# Designing a nanobody against a Pantoea protein

Target, the crAss001_48 related protein from Pantoea: MPNKEIPAHIQRMHEESNELNDKIVKLETFILRNPFFKGLDENKQRLMRQQHDAMQTYSTILSERISLESLA

Starting nanobody, numbered sequentially along its chain: QVQLQESGGGLVQAGGSLRLSCAASGYTFSILREGWYRQAPGKEREFVAAINSGGNTVYADSVKGRFTISRDNAKNTVYLQMNSLKPEDTAVYYCAAVSRGRGLSDYWGQGTQVTVSS

Predicted starting complex, target first:
Amino acid sequence: MPNKEIPAHIQRMHEESNELNDKIVKLETFILRNPFFKGLDENKQRLMRQQHDAMQTYSTILSERISLESLA
Amino acid sequence: QVQLQESGGGLVQAGGSLRLSCAASGYTFSILREGWYRQAPGKEREFVAAINSGGNTVYADSVKGRFTISRDNAKNTVYLQMNSLKPEDTAVYYCAAVSRGRGLSDYWGQGTQVTVSS
């Protein structure tokens, strides 16, 4: 159960992180396990892999920002 | 290459608990995410839970609040604590890891059976 006393902006950062990581897992699953991915144009495949890389980097940074904000 | 070995499966009554372990071994590239999937008879394999290298967790809606994924980096082991088990949780549970390597690659364990009786 989330702590309802968490400052609103930190709670929003947690929500953002949860949504982002859900999307990362969905994209990752499509790339790795959905047979339609291999049927896509090679440029589309490359861009989706690049998108996954960008989202993963974003997730790492957001996690660090949450940790920093939570030290207060 | 990464080798994944699951343990902790078995038979349990509804409402009970089990803890699955996934020990990783071998020489590896950077691992982005480790997690659990399950496959019930006659169904497609489905996502259960995952944890990334930064500790962020993701859960399928069907297991939120009942299952907890965690990692012990010193032992290279990922755990799935399964509480309040239901007959619909019956499945073969597979440990998986996702590597950044050249593009995305995944590695799978052989699976461990979890059976929840009513």

All structures and outcomes described here were computed, and none was measured in an experiment.

1. The variant G54S was evaluated, and the verdict was a predicted gain. The binder's Gly54, in CDR2, had only grazed the target's Ser63, while serine brushed both Thr60 and Ser63. A small polar side chain plausibly suited these hydroxyl-bearing neighbours, although such light contact was a thin explanation. This variant became the running best.

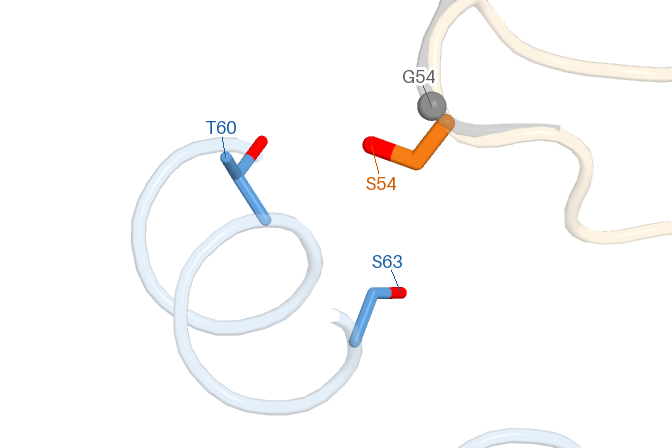
G54S beside the target's Thr60 and Ser63, with the old side chain in gray, the new one in orange and target residues in blue. These views use one predicted model apiece and draw its polar contacts as dashes; the text counts only contacts that most of the models share.

2. Against the running best, S53N was predicted to roughly tie on binding. Neither serine nor asparagine at this CDR2 position kept up any contact with the target, so the exchange probably had little to act on. Ser53 stayed.

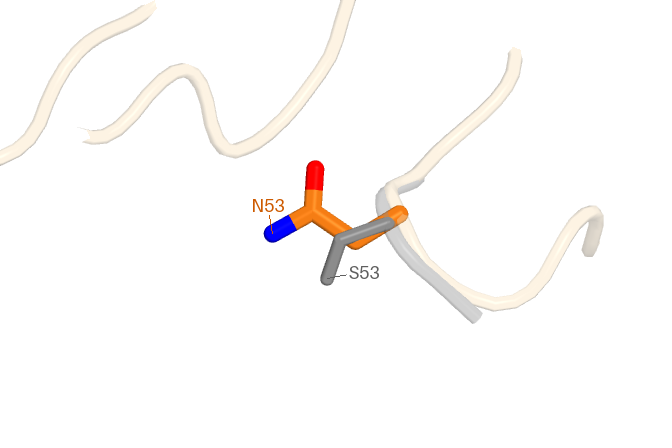
S53N, with no target residue near enough to be drawn.

3. Next came L32F+N56G+A96T, which diminished predicted binding. In the binder's CDR1, Phe32 pressed against the target's His52 and Gln56, which leucine had only brushed. In CDR2, however, Asn56 had rested on the target's Asn21 and hydrogen-bonded to Ser59 and Ser63, whereas glycine merely grazed Asn21. The CDR3 substitution A96T gave up a faint touch on the target's Arg33, and the binder's Asn52 lost its hydrogen bond to Asn21. The missing polar contacts were a plausible cause, but no single substitution could be blamed. None was kept.

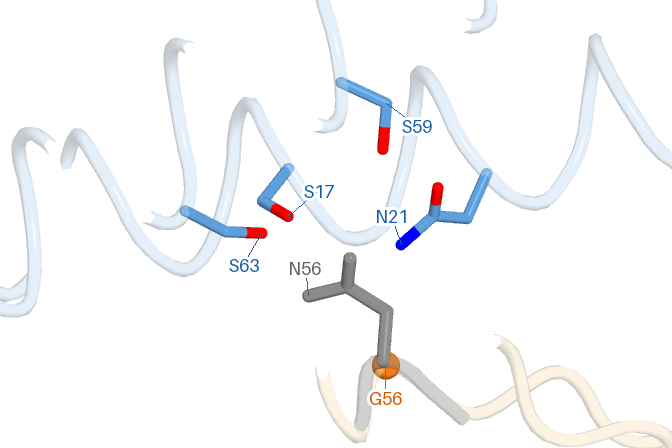
N56G with the target's Ser17, Asn21, Ser59 and Ser63.

4. The combination S53N+S54N+D106E impaired modelled binding. The binder's Asn53 again made no lasting contact, while Asn54 lay against the target's Thr60 and hydrogen-bonded to it. In CDR3, Glu106 preserved aspartate's contact with the target's Leu32 and its salt bridge to the target's Arg33, and also leaned on that arginine. These added contacts did not explain the loss. Since S53N alone had been neutral, suspicion fell on the other two substitutions, and the variant was dropped.

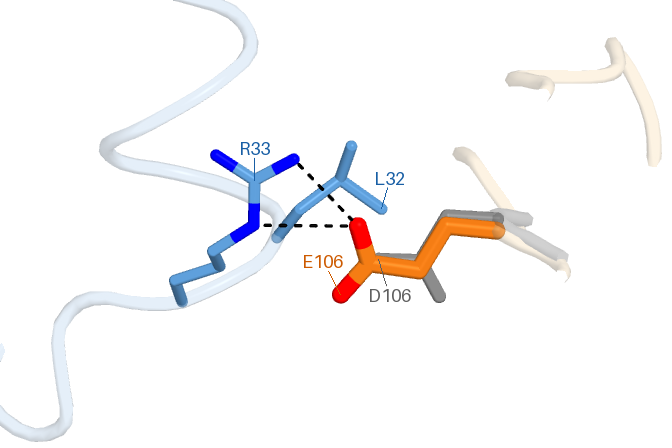
D106E with the target's Leu32 and Arg33.

5. For R100K, the predicted verdict was neutral. Arginine and lysine at this CDR3 position both formed a salt bridge with the target's Asp53, suggesting that either long, positively charged side chain could serve. The running best retained Arg100.

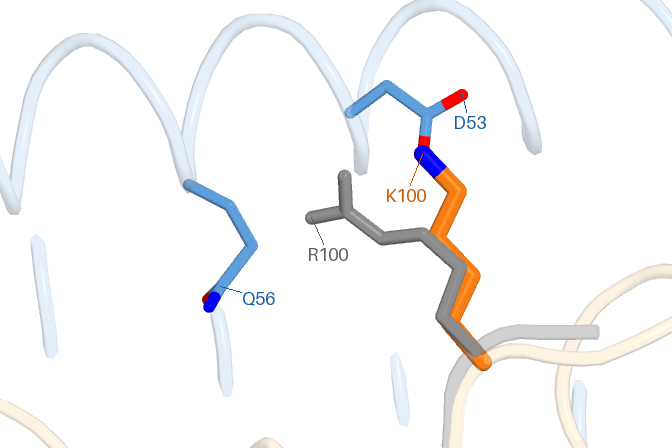
R100K with the target's Asp53 and Gln56.

6. Compared with the running best, R33H lost on predicted binding. The binder's Arg33, in CDR1, had lain against the target's Val25 and Glu28, formed a salt bridge with Glu28 and hydrogen-bonded to Gln56. Histidine contacted only Glu28, with a hydrogen bond in place of the salt bridge. Being shorter and mostly uncharged, it probably could not match arginine's reach or its attraction to the acid. Arginine stayed.

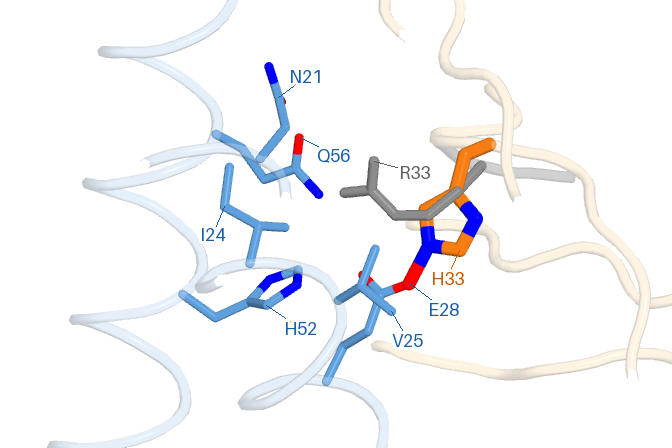
R33H with target residues including Val25, Glu28 and Gln56.

7. When V58R+V98D+R100Q was examined, predicted binding fell sharply. No reliable bound arrangement emerged, leaving only the old contacts as clues. The binder's Val58, in CDR2, had sat against the target's Asn21, Asp22 and Val25. In CDR3, Val98 had touched the target's Glu28 and Leu32, and Arg100 had paired with Asp53. Crowding at position 58, an acid facing Glu28 and the removal of a salt bridge could each have contributed. The variant was discarded.

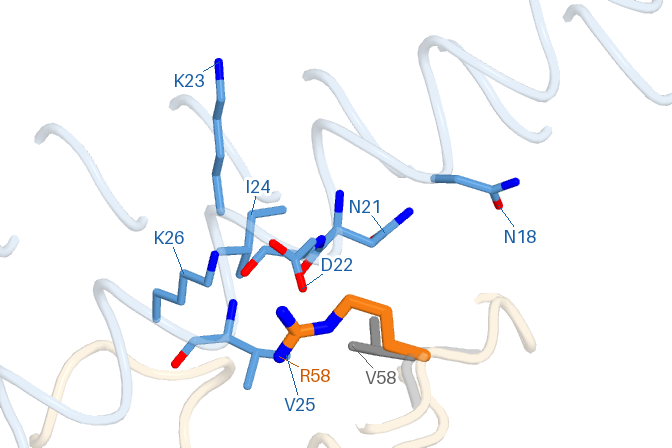
V58R laid onto the earlier design's pose, with target residues including Asn21, Asp22 and Val25.

8. The substitution N56Y weakened binding in the prediction. Tyrosine hydrogen-bonded to the target's His14 and rested on Ser17, and the binder's Leu32 settled against the target's Gln56. In exchange, asparagine's contact with the target's Asn21 and its hydrogen bonds to Ser59 and Ser63 disappeared. A compact amide seemed to fit this polar patch better than a large ring, and the binder kept Asn56.

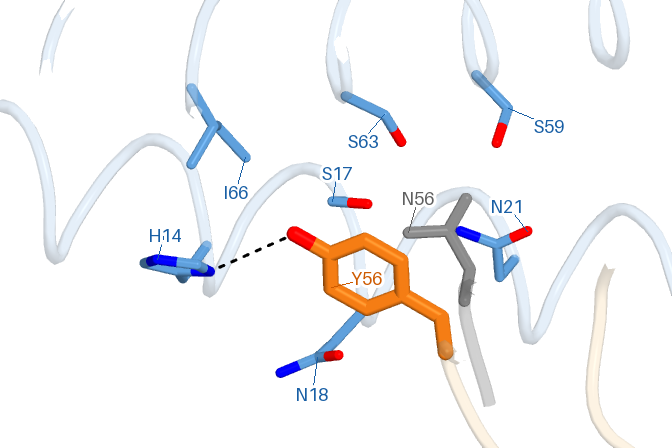
N56Y with target residues including His14, Ser17, Asn21, Ser59 and Ser63.

9. The variant V98L was assessed and came out as a predicted loss. Leucine touched the same target residues as valine, Glu28 and Leu32, so the contacts offered no explanation. Valine's smaller, branched shape may simply have fitted better, and it was retained.

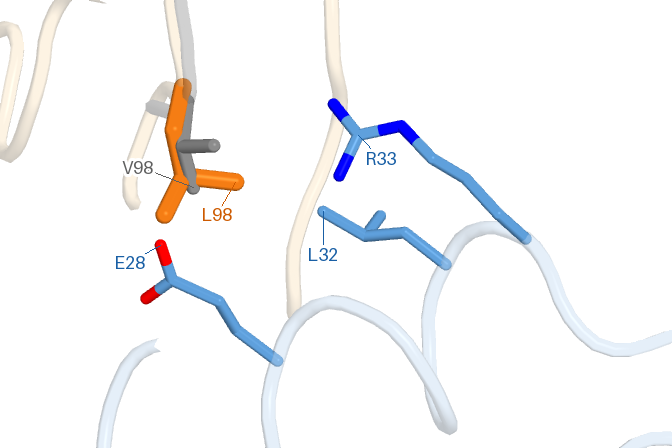
V98L with the target's Glu28, Leu32 and Arg33.

10. Set against the running best, R33P lost heavily on predicted binding. The variant could not be placed on the target with any confidence. Proline could supply neither arginine's salt bridge to the target's Glu28 nor its hydrogen bond to Gln56, and its rigid ring may also have distorted the binder's backbone. It was not adopted.

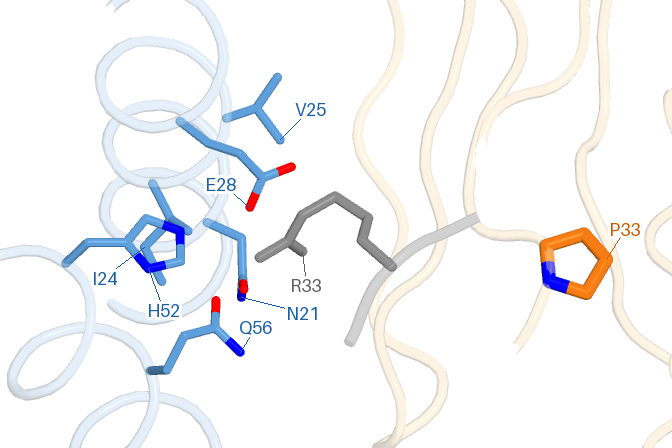
R33P laid onto the earlier design's pose, with target residues including Val25, Glu28 and Gln56.

11. The next variant was V58E+V98H+R100H, and its predicted binding was greatly diminished. Again there was no trustworthy complex to inspect. In the earlier arrangement, the binder's Glu58 would have approached the target's like-charged Asp22, His98 would have put a polar ring beside the target's Leu32, and His100 would have been a poor charge partner for Asp53. Any of these might have mattered, and all were left behind.

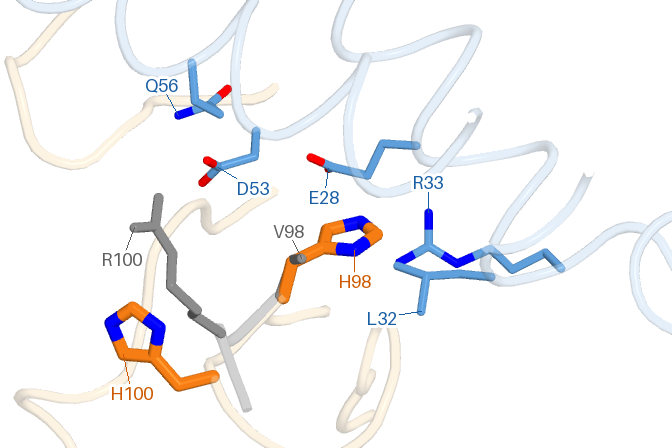
R100H and V98H laid onto the earlier design's pose, with the target's Glu28, Leu32, Arg33, Asp53 and Gln56.

12. The combination E34M+R100K+D106M improved predicted binding. The binder's CDR1 position 34 had no persistent target contact before or after, and Lys100 kept the salt bridge to the target's Asp53. Met106 gave up aspartate's salt bridge to the target's Arg33 and instead lay against both Leu32 and Arg33, while the binder's framework Tyr37 lost its hydrogen bond to that arginine. Methionine's flexible, nonpolar chain may have suited the leucine and the arginine's hydrocarbon stem. R100K alone had been neutral, which pointed toward the methionines without showing which one helped. All three substitutions entered the running best.

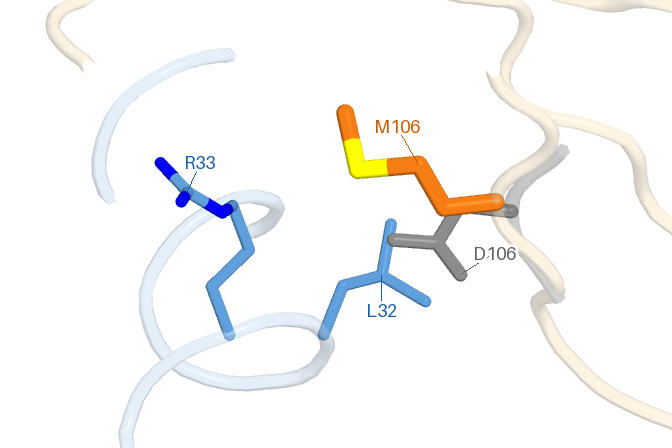
D106M with the target's Leu32 and Arg33.

13. For R33K, the computed verdict was a loss. Lysine still touched the target's Glu28 and formed the salt bridge, but it lacked arginine's contact with Val25 and hydrogen bond to Gln56. The binder's Asn52 also lost its hydrogen bond to the target's Asn21. Positive charge alone was apparently not enough, perhaps because arginine's broad guanidinium group could engage several partners at once. Arginine remained.

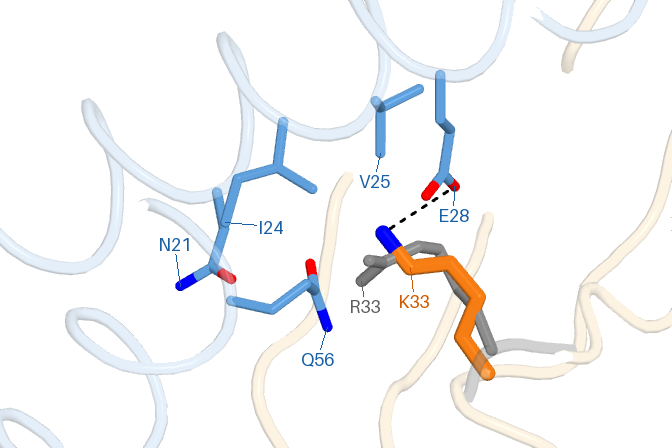
R33K with target residues including Val25, Glu28 and Gln56.

14. Tried against the updated running best, R33H lost by a wide margin on predicted binding. As before, histidine touched and hydrogen-bonded to the target's Glu28, without the salt bridge or the contacts with Val25 and Gln56. The binder's Leu32 gained contact with the target's Gln56, but the binder's Asn56 lost its hydrogen bond to Ser59. That disturbance in CDR2 may have added to the cost, and the substitution was again rejected.

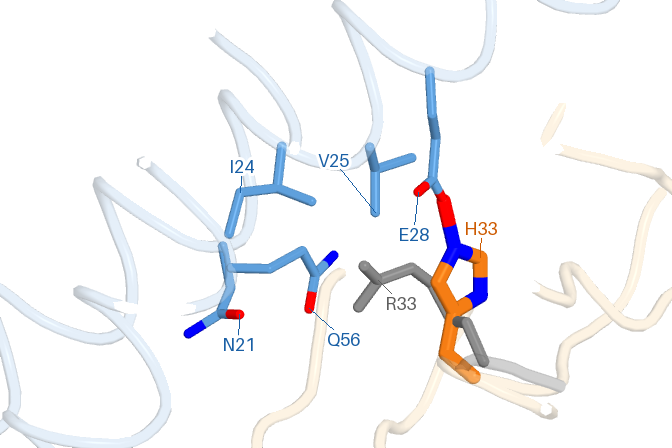
R33H with the target's Asn21, Ile24, Val25, Glu28 and Gln56.

15. Then N52D was examined, and it enhanced predicted binding. The binder's Asn52, in CDR2, had hydrogen-bonded to the target's Asn21, whereas aspartate only skimmed Asn21, Gln56 and Ser59. These contacts did not account for the gain, though the result suggested that the hydrogen bond was dispensable. This variant became the running best.

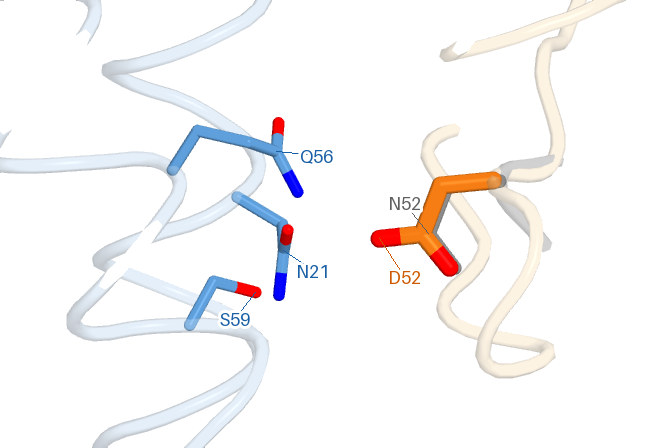
N52D with the target's Asn21, Gln56 and Ser59.

16. The combination N56R+V98I+L104F severely impaired modelled binding. The binder's Arg56 kept a hydrogen bond to the target's Ser17 and rested on Asn21 and Ser63, but lost asparagine's hydrogen bonds to Ser59 and Ser63. Ile98 touched the same residues as valine. In CDR3, Phe104 added the target's Glu28 and Ile31 to leucine's contacts with Leu32 and His52, while the binder's Arg33 slipped away from the target's Val25. Three larger side chains may have crowded the interface, although their effects could not be separated. None was carried forward.

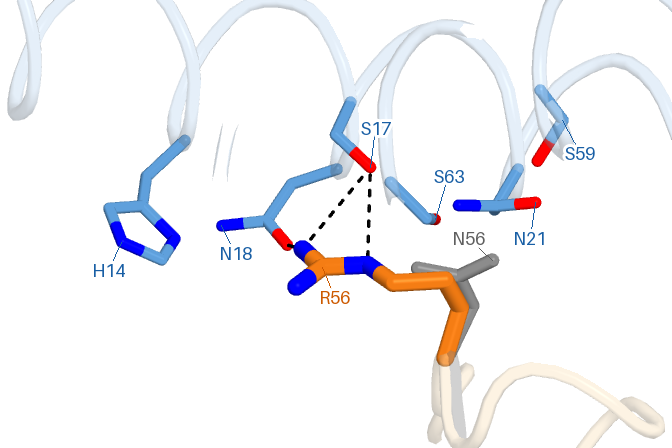
N56R with target residues including Ser17, Asn21, Ser59 and Ser63.

17. The substitution R33K was evaluated on the current running best, and the verdict was a predicted loss. Lysine again held on to the target's Glu28 through contact and a salt bridge, but missed Val25 and Gln56. The repeat supported the inference that arginine's shape mattered along with its charge, and arginine stayed.

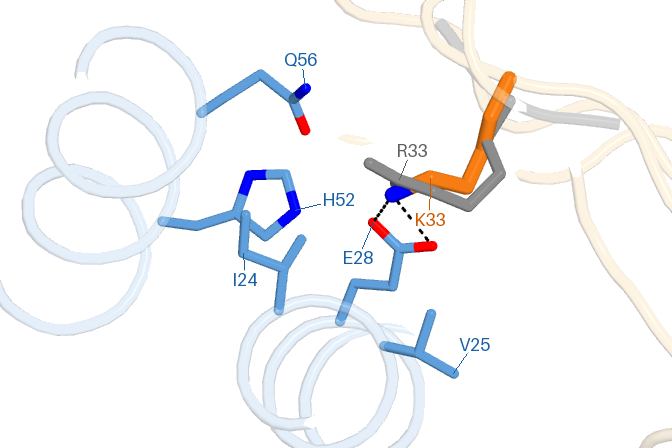
R33K with the target's Ile24, Val25, Glu28, His52 and Gln56.

The best design overall came from variant 15 and carried E34M+N52D+G54S+R100K+D106M. It was predicted to bind far better than the starting nanobody, with a confidently modelled interface.

Final sequence: QVQLQESGGGLVQAGGSLRLSCAASGYTFSILRMGWYRQAPGKEREFVAAIDSSGNTVYADSVKGRFTISRDNAKNTVYLQMNSLKPEDTAVYYCAAVSKGRGLSMYWGQGTQVTVSS

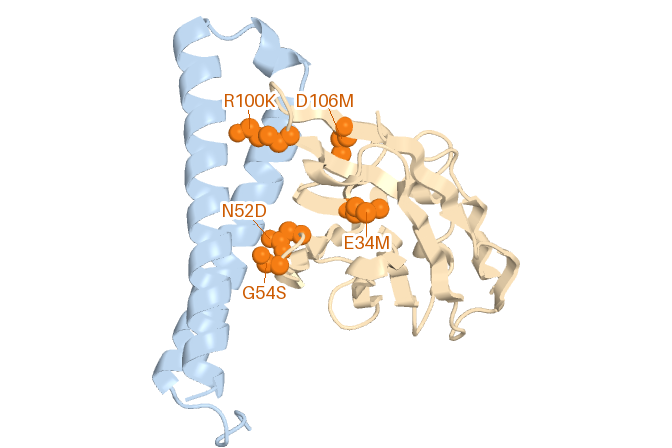
The final complex, with the target in pale blue, the binder in pale orange and side chains that differ from the start as orange spheres.

On this helical target surface, the predictions most clearly favored arginine at binder position 33, where it linked the target's Val25, Glu28 and Gln56. Lysine, histidine and proline all fell short. They also favored asparagine at binder position 56, hydrogen-bonding to the target's Ser17, Ser59 and Ser63, with serine at 54 and aspartate at 52 nearby. At binder position 100, either lysine or arginine paired with the target's Asp53.

Elsewhere, the predictions favored nonpolar side chains of moderate size. The binder's Val58 and framework Phe47 covered the target's Val25, while Val98, Leu104 and Met106 gathered around the target's Leu32. Valine beat leucine at 98, but the evidence at 58, 104 and 106, as for Met34, came only from combined substitutions. The target's Arg33 lay against the binder's Tyr37, Met106 and Trp108 and made a backbone hydrogen bond with the binder's Arg45, despite their like charges. The best design had no salt bridge to it.

The predictions argued against replacing the binder's Arg33, putting a bulky residue at 56 or enlarging Val98. They also disfavored making both valines, 58 and 98, polar or charged while removing the positive charge at 100.